# A nanobody against a DUF2288 domain protein

The starting design was a 113-residue nanobody modeled against a DUF2288 domain-containing protein from Thioalkalivibrio. All structures and outcomes here were computed rather than measured, so every statement about binding is a prediction drawn from a modeled interface.

Target sequence: MSEPSDLPVEPPADPEAEIPIEEEAGPIRWSELMPHFARGVVIRVAPELDLIEVARAFRDDATHEVSAWLTSGQVARASDEDARRWTEADPVFTAIVAAPWVLAQERTTAH

Starting nanobody: QVQLVESGGGLVQPGRSLRLSCAASGYTSRILLTAWYRQAPGKQRELVASIFRSGSTYYADSVKGRFTISRDNGKNTVYLQMNSLKPEDTAVYYCNVDSGDYWGQGTQVTVSS

The two are predicted to dock like this:
Amino acid sequence: MSEPSDLPVEPPADPEAEIPIEEEAGPIRWSELMPHFARGVVIRVAPELDLIEVARAFRDDATHEVSAWLTSGQVARASDEDARRWTEADPVFTAIVAAPWVLAQERTTAH
Amino acid sequence: QVQLVESGGGLVQPGRSLRLSCAASGYTSRILLTAWYRQAPGKQRELVASIFRSGSTYYADSVKGRFTISRDNGKNTVYLQMNSLKPEDTAVYYCNVDSGDYWGQGTQVTVSS
């Protein structure tokens, strides 16, 4: 006794079923990121790091890697000074979520 | 680039509800952020609510507790449920994905007695 034929979503594929972490990143402007900064959940990621590797380490709780980046300053909770600079420049970031954190890396502007 | 069509607007009395829909042509699960904006005459476009692919949400203070954003990836649609509507919610509402520069025509919401 089953009603799978009545399942209203049977034809639609689940578009998130097999998304590689590499495809979870996307662009976000400072103006859309700022509310999350105000809640203290934005992590600044230095441009020389691979954002996906950092996201994986956060998601896997790879304490040694994350601690090393925090100590070197390559990864840090975004500061008020960062926010002031970003408000003037309104940059676009590449971002990815590692809940509760939003990891954000400024896109290279080549300037 | 994703094509976006907003719908669900209308003329309603204060205190009533509307649900807006953002249907994305070419919508994919790779979209990081979908956002609802609104623009009243003579004002700048303002961010109303947003939702990350992960489900994390943001609401402007003026709508917090009254508006709910949600996403249905199986239908390529993002919704904005607007309850307890007020005259100051009157605006054209737009959806936008991944901080794109392209905006649709929007959907008009008018709250008036």
């Amino acid at each position: 006794m089953s009603e799978p034929s009545d399942l209203p979503v049977e034809p639609p594929a689940d578009p998130e079923a097999e998304i590689p972490i590499e495809e979870e990143a996307g662009p976000i402007r400072w103006s859309e990121l700022m509310p999350h900064f105000a809640r203290g959940v934005v992590i600044r990621v230095a441009p020389e790091l691979d954002l996906i590797e950092v996201a994986r380490a956060f998601r896997d709780d790879a304490t040694h890697e994350v601690s090393a980046w925090l100590t070197s300053g390559q990864v840090a909770r975004a500061s008020d000074e960062d926010a002031r600079r970003w408000t003037e420049a309104d940059p676009v970031f590449t971002a990815i979520v590692a809940a509760p954190w939003v990891l954000a890396q400024e896109r290279t502007t080549a300037h | 680039q994703v094509q976006l069509v907003e719908s669900g607007g209308g003329l309603v009395q204060p205190g009533r509800s509307l649900r807006l829909s953002c249907a994305a042509s070419g919508y994919t699960s790779r979209i990081l952020l979908t956002a609802w904006y609104r623009q009243a005459p003579g004002k700048q476009r303002e961010l109303v609510a947003s939702i990350f692919r992960s489900g994390s949400t943001y609401y402007a203070d003026s709508v917090k507790g009254r508006f709910t954003i949600s996403r249905d990836n199986g239908k390529n649609t993002v919704y904005l449920q607007m309850n307890s509507l007020k005259p100051e919610d009157t605006a054209v509402y737009y959806c936008n994905v991944d901080s794109g520069d392209y905006w649709g025509q929007g959907t008009q919401v008018t709250v008036s007695s």

Residues are numbered sequentially along each chain, without an antibody numbering scheme.

The nanobody lay across a patch of target strands flanked by helices. In CDR1, Arg30 met target Glu23, Leu32 rested on Gly26 and Ala95, and Leu33 touched Ile28 and Glu32. In CDR2, Phe52 sat among target Ile28, His36, Val97 and Val102, while Arg53 reached toward Glu16. The backbone of binder Thr57 hydrogen-bonded to target Arg39, and neighboring Tyr58 leaned on Pro35. CDR3 placed Asp98 against target Pro27 and Ser99 against Ile28 and Arg29. Both Ser99 and framework Tyr37 hydrogen-bonded to target Glu32.

Each trial was compared with the parent sequence, the best design up to that point.

## Trial 1: valine in place of Arg53

With valine in place of Arg53 in CDR2, the design ranked worse. The arginine had lain against target Glu16 and Ile19 and formed a salt bridge with Glu16, whereas the variant could not be placed reliably on the target. A short, uncharged side chain cannot make that ion pair, which may explain the decline. The mutation was dropped.

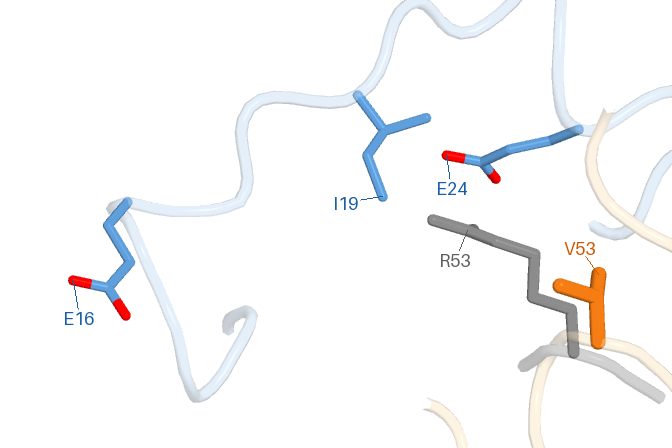
Valine in place of binder Arg53, with the old side chain in gray, the new one in orange, and target Glu16, Ile19 and Glu24 in blue. In every panel, a dashed line is a polar contact in that particular model; the text goes by what most predictions agree on, which may be fewer bonds.

## Trial 2: lysine in place of Arg53

Lysine in place of Arg53 also underperformed in silico. It preserved the positive charge, yet the model again gave no dependable arrangement of the complex. In this parent, the contact with target Glu16 and Ile19 may have needed arginine's longer reach and flat guanidinium group. Arg53 stayed.

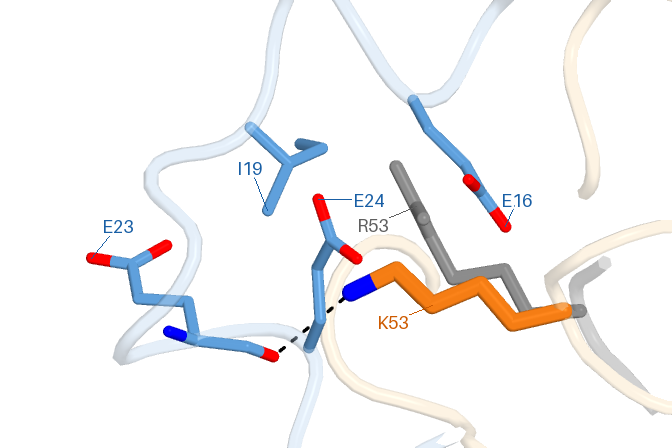
Lysine in place of binder Arg53, with target Glu16, Ile19, Glu23 and Glu24.

## Trial 3: glycine in place of Ser54

Glycine in place of Ser54, in CDR2, was predicted to boost binding. The serine had rested against target Val97, which glycine only grazed. Elsewhere, binder Ser50 gained a hydrogen bond to target His36, and binder Asn73 lost contact with Pro15. Since direct contact decreased, the benefit may have come from glycine's backbone freedom letting the loop settle differently. The variant became the parent sequence.

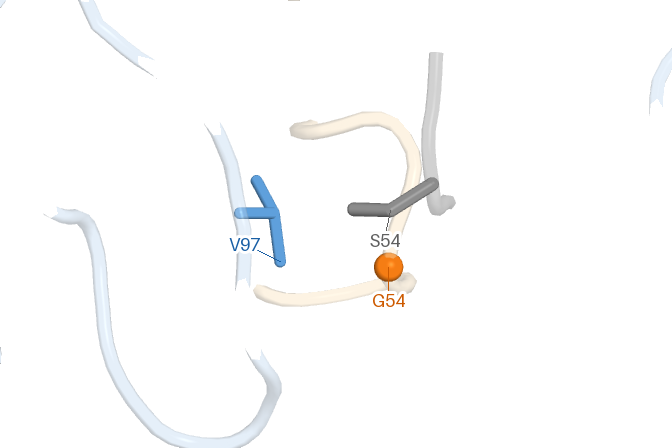
Glycine in place of binder Ser54, beside target Val97.

## Trial 4: valine in place of Ser56

The design with valine in place of Ser56 was far superior by the score. This CDR2 serine had only brushed target His36, but valine settled against Val97. Binder Arg30 also gained a salt bridge with target Glu23, while the Ser50 hydrogen bond disappeared. Covering an aliphatic strand residue with another aliphatic group shields both from water, a plausible source of the large gain. Val56 was carried forward.

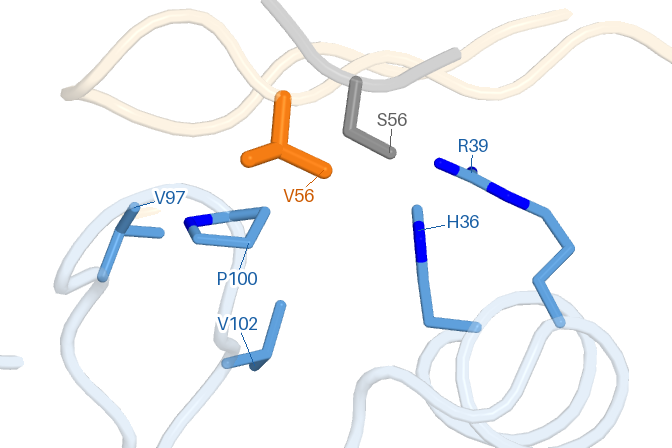
Valine in place of binder Ser56, with target His36, Arg39, Val97, Pro100 and Val102.

## Trial 5: phenylalanine in place of Leu32, asparagine in place of Gly54, isoleucine in place of Val56

Phenylalanine in place of Leu32, asparagine in place of Gly54 and isoleucine in place of Val56 together outperformed the parent in silico. The CDR1 ring kept leucine's contacts with target Gly26 and Ala95 and extended them to Ala25, Ile96 and Val97. Asn54 met Val97 more fully than glycine had, while Ile56 only skimmed His36 and Val97.

Binder Arg53 gained a hydrogen bond to the backbone of target Glu24, binder Tyr37 drew against Glu32, and Arg30 lost its packing against Glu23. Small target residues leave a surface that a flat ring can cover well, but no single mutation can be credited here. All three entered the parent sequence.

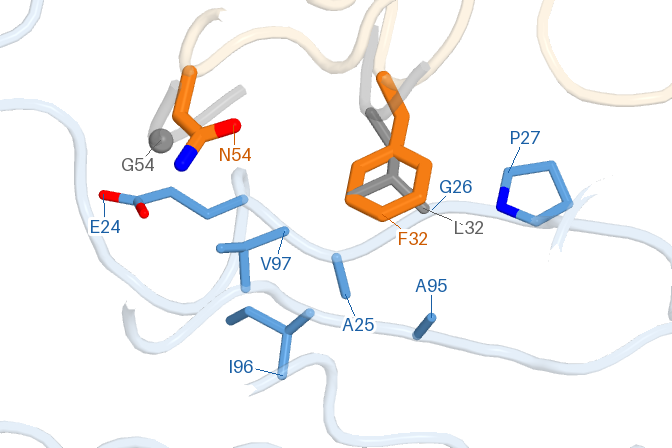
Phenylalanine in place of binder Leu32 and asparagine in place of Gly54, with target Glu24 through Pro27 and Ala95 through Val97.

## Trial 6: asparagine in place of Arg30, glycine in place of Phe32

Combining asparagine in place of Arg30 with glycine in place of Phe32 was predicted to diminish binding. Arg30 had touched target Ile19 and Phe32 had spanned the strands, but neither new CDR1 residue held a steady contact. Binder Arg53 also lost its bond to target Glu24. New hydrogen bonds from binder Tyr37 and Asn96 to target Arg29, and closer contact between Ile56 and Val97, apparently did not compensate. Losing the ring is a plausible cause, though it was not tested alone here. Both mutations were discarded.

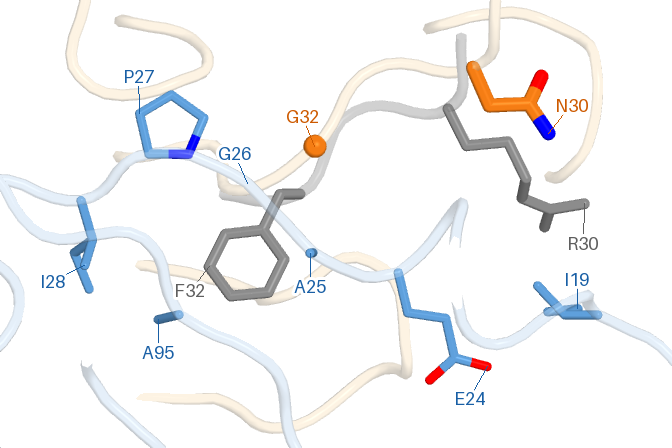
Asparagine in place of binder Arg30 and glycine in place of Phe32, with target Ile19, Glu24 through Ile28, and Ala95.

## Trial 7: leucine in place of Arg53

Leucine in place of Arg53 left the ranking essentially unchanged. It kept contact with target Glu24 but gave up the hydrogen bond to that residue's backbone, and binder Phe32 slipped off Val97. In this parent, arginine no longer paired with target Glu16, which may be why replacing it cost less than in the starting design. The parent was retained.

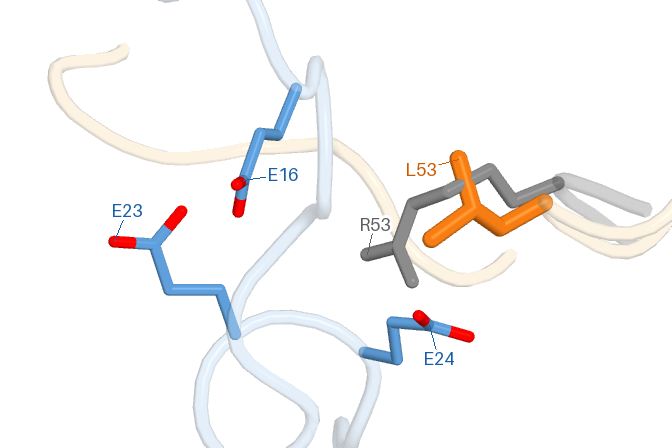
Leucine in place of binder Arg53, with target Glu16, Glu23 and Glu24.

## Trial 8: histidine in place of Asn96

Histidine in place of Asn96, in CDR3, was inferior by the score. Both residues made only glancing contact with target Glu32, but binder Ser99 lost its packing against Arg29. The bulkier ring may have disturbed the loop without adding a useful contact. Asn96 was kept.

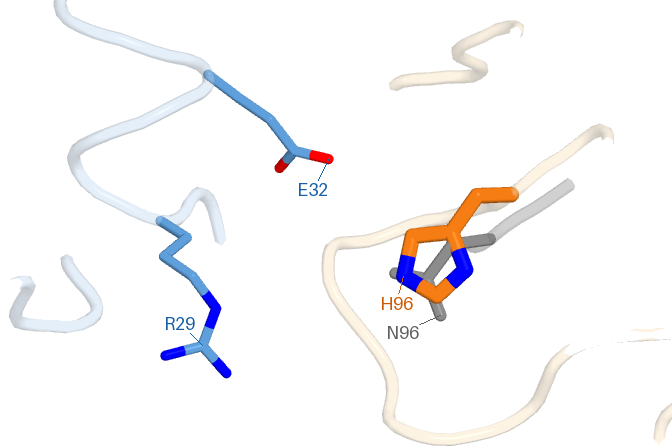
Histidine in place of binder Asn96, with target Arg29 and Glu32.

## Trial 9: asparagine in place of Tyr58

With asparagine in place of Tyr58, predicted binding was about the same. The smaller CDR2 side chain still rested on Pro35 in the target helix, suggesting that this contact did not require an aromatic ring. The mutation was not adopted.

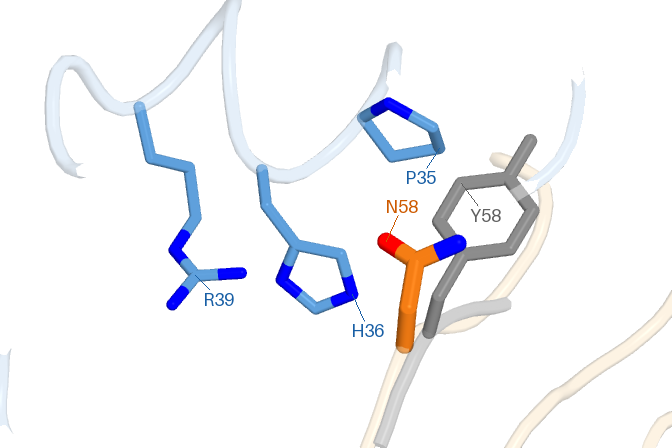
Asparagine in place of binder Tyr58, with target Pro35, His36 and Arg39.

## Trial 10: aspartate in place of Ala35, leucine in place of Phe52, leucine in place of Asp98

A design with aspartate in place of Ala35, leucine in place of Phe52 and leucine in place of Asp98 ranked far worse. In the parent, Ala35 lay at the fringe of target Glu32, Phe52 covered Ile28, His36, Val97 and Val102, and Asp98 touched Pro27. The variant had no trustworthy docked position. Repulsion between the new aspartate and target Glu32 is one possibility, but the trial could not separate the mutations. None was kept.

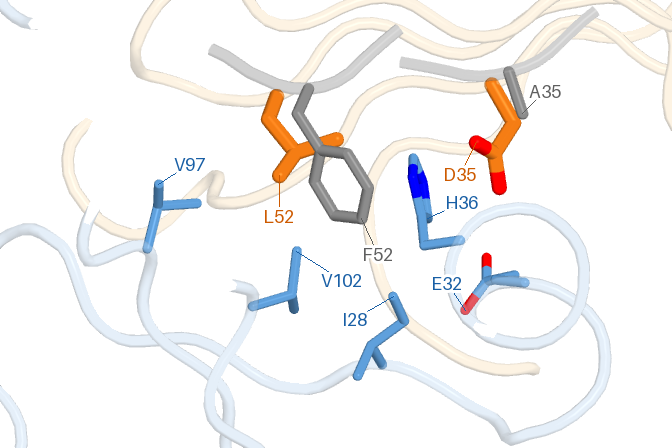
Aspartate in place of binder Ala35 and leucine in place of Phe52, with target Ile28, Glu32, His36, Val97 and Val102.

## Trial 11: glutamate in place of Ser99

Glutamate in place of Ser99 was predicted to diminish binding sharply. The CDR3 serine had nestled against target Ile28 and Arg29, hydrogen-bonding to Glu32 and the Arg29 backbone. Glutamate kept a bond from its own backbone to Arg29 but otherwise turned to Pro27 and Val92, forming a salt bridge with target Arg107. That ion pair seems to have been a poor trade for the close fit of a small hydroxyl group, which can donate a hydrogen bond where a carboxylate cannot. Ser99 remained.

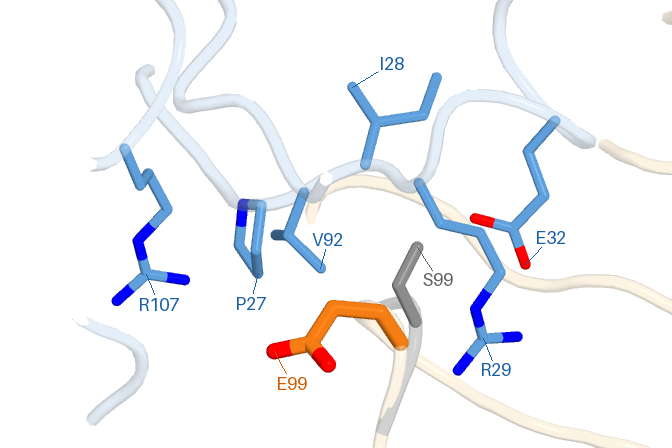
Glutamate in place of binder Ser99, with target Pro27, Ile28, Arg29, Glu32, Val92 and Arg107.

## Trial 12: glutamate in place of Phe32

The variant with glutamate in place of Phe32 underperformed by a wide margin in silico. The ring had covered target Ala25, Gly26 and Ala95 through Val97, and with glutamate the model found no convincing complex. This nonpolar patch probably offered a carboxylate nothing in return for shedding its water. The parent kept Phe32.

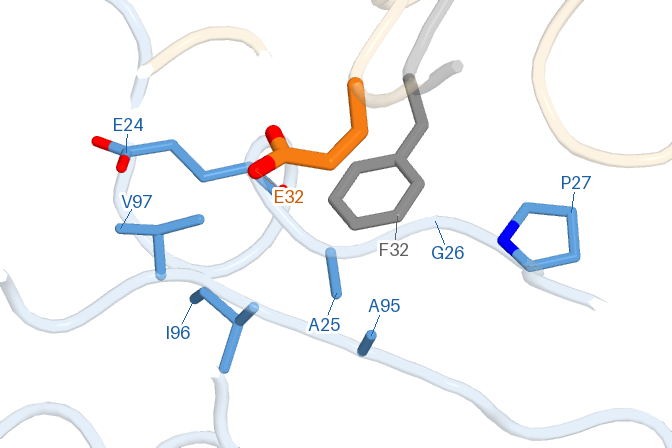
Glutamate in place of binder Phe32, with target Glu24 through Pro27 and Ala95 through Val97.

## Trial 13: arginine in place of Tyr58, tyrosine in place of Gly100

Arginine in place of Tyr58, paired with tyrosine in place of Gly100, was far inferior by the score. Tyr58 had leaned on target Pro35, while Gly100 in CDR3 had no lasting contact. The variant's placement was too uncertain for contacts to explain the result. A positive charge near target Arg39 or added bulk beside binder Ser99 could have been responsible. Both mutations were set aside.

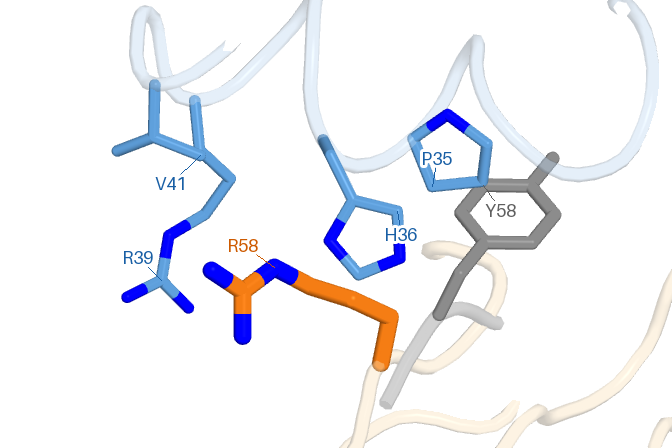
Arginine in place of binder Tyr58, with target Pro35, His36, Arg39 and Val41.

## Trial 14: leucine in place of Phe52, glycine in place of Asn54

With leucine in place of Phe52 and glycine in place of Asn54, the design ranked better. Leucine kept target Val97 and Val102 but released Ile28 and His36, and glycine drew back from Val97. Binder Phe32 now reached Ile28, and Ile56 closed onto Val97. Binder Tyr37 lost its packing against Glu32, Arg53 its hydrogen bond to Glu24, and Ser99 the bond from its backbone to Arg29.

A slimmer CDR2 may have let neighboring nonpolar groups fit more closely, though the two effects were not separated. The result also suggested that Leu52 alone did not explain trial 10. Both mutations were carried forward.

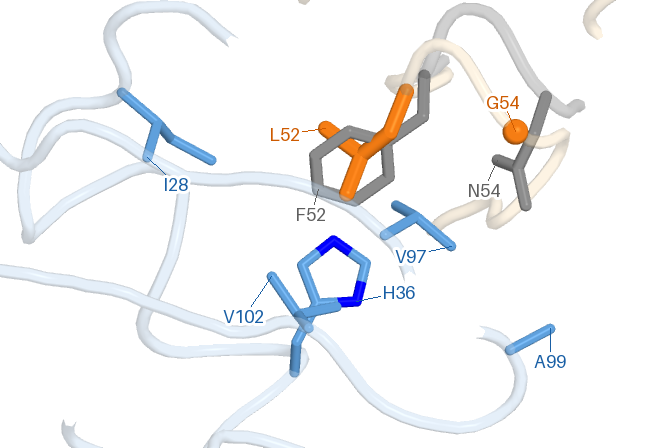
Leucine in place of binder Phe52 and glycine in place of Asn54, with target Ile28, His36, Val97, Ala99 and Val102.

## Trial 15: tyrosine in place of Arg53, aspartate in place of Gly54, serine in place of Tyr58

Tyrosine in place of Arg53, aspartate in place of Gly54 and serine in place of Tyr58 together ranked far worse. Where arginine had pressed against target Glu24, tyrosine only brushed Glu24 and Ile19. Asp54 brought a charge against Val97, and Ser58 maintained contact with Pro35. Binder Leu52 lost both target valines, and Phe32 lost Ile28. This weakened nonpolar packing probably outweighed new hydrogen bonds to target Arg29 from binder Tyr37 and the backbones of Ser99 and Gly100. The parent stood.

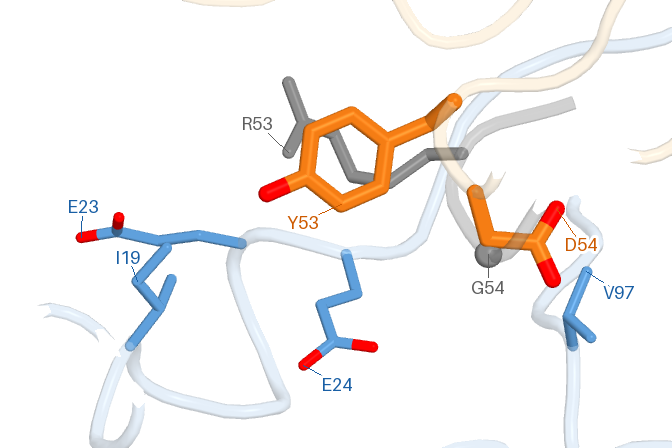
Tyrosine in place of binder Arg53 and aspartate in place of Gly54, with target Ile19, Glu23, Glu24 and Val97.

## Trial 16: phenylalanine in place of Arg30

Phenylalanine in place of Arg30 performed on a par with the parent in silico. Arginine had touched target Ile19 and formed a salt bridge with Glu23, while the ring simply lay against Glu23. The ion pair therefore appeared replaceable, and Arg30 was left as it was.

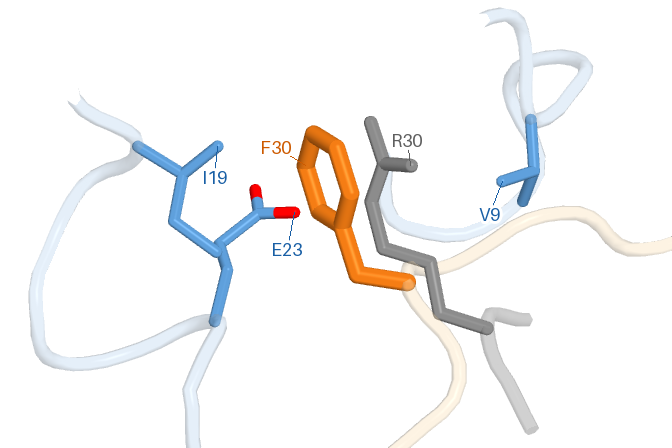
Phenylalanine in place of binder Arg30, with target Val9, Ile19 and Glu23.

## The resulting design

The best design came from trial 14. It ranked far better than the start and had a confidently predicted interface, with phenylalanine in place of Leu32, leucine in place of Phe52, glycine in place of Ser54 and isoleucine in place of Ser56.

Final nanobody: QVQLVESGGGLVQPGRSLRLSCAASGYTSRIFLTAWYRQAPGKQRELVASILRGGITYYADSVKGRFTISRDNGKNTVYLQMNSLKPEDTAVYYCNVDSGDYWGQGTQVTVSS

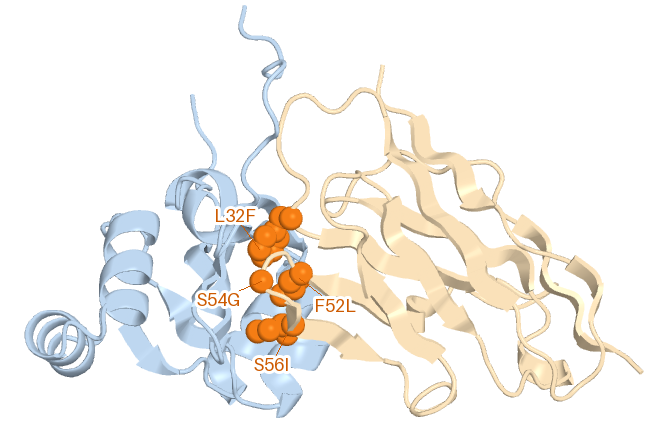
The final complex, with the target in pale blue, the binder in pale orange and the side chains that differ from the start as orange spheres.

## What this target wants from a binder

The predictions favor nonpolar coverage of the target strands around Gly26, Ile28, Ala95, Val97 and Val102. That means a broad hydrophobic side chain such as phenylalanine at binder position 32, leucine at 52 with a flexible glycine at 54, and valine or isoleucine at 56. They also favor a small hydrogen-bond donor, serine, at 99 beside target Arg29 and Glu32. Binder Leu33, Tyr37 and the Thr57 backbone held their contacts in the final model but were never varied.

Binder positions 30 and 58 each tolerated a quite different residue. Position 53 accepted leucine in a later parent, though neither valine nor lysine matched arginine while it paired with target Glu16.

The predictions most clearly disfavor glutamate at binder positions 32 and 99, and also count against histidine at 96. Glycine at 32 and aspartate at 35 or 54 deserve caution, although they were tried only in combinations. New hydrogen bonds or salt bridges did not rescue the modeled designs that gave up close packing on the strands.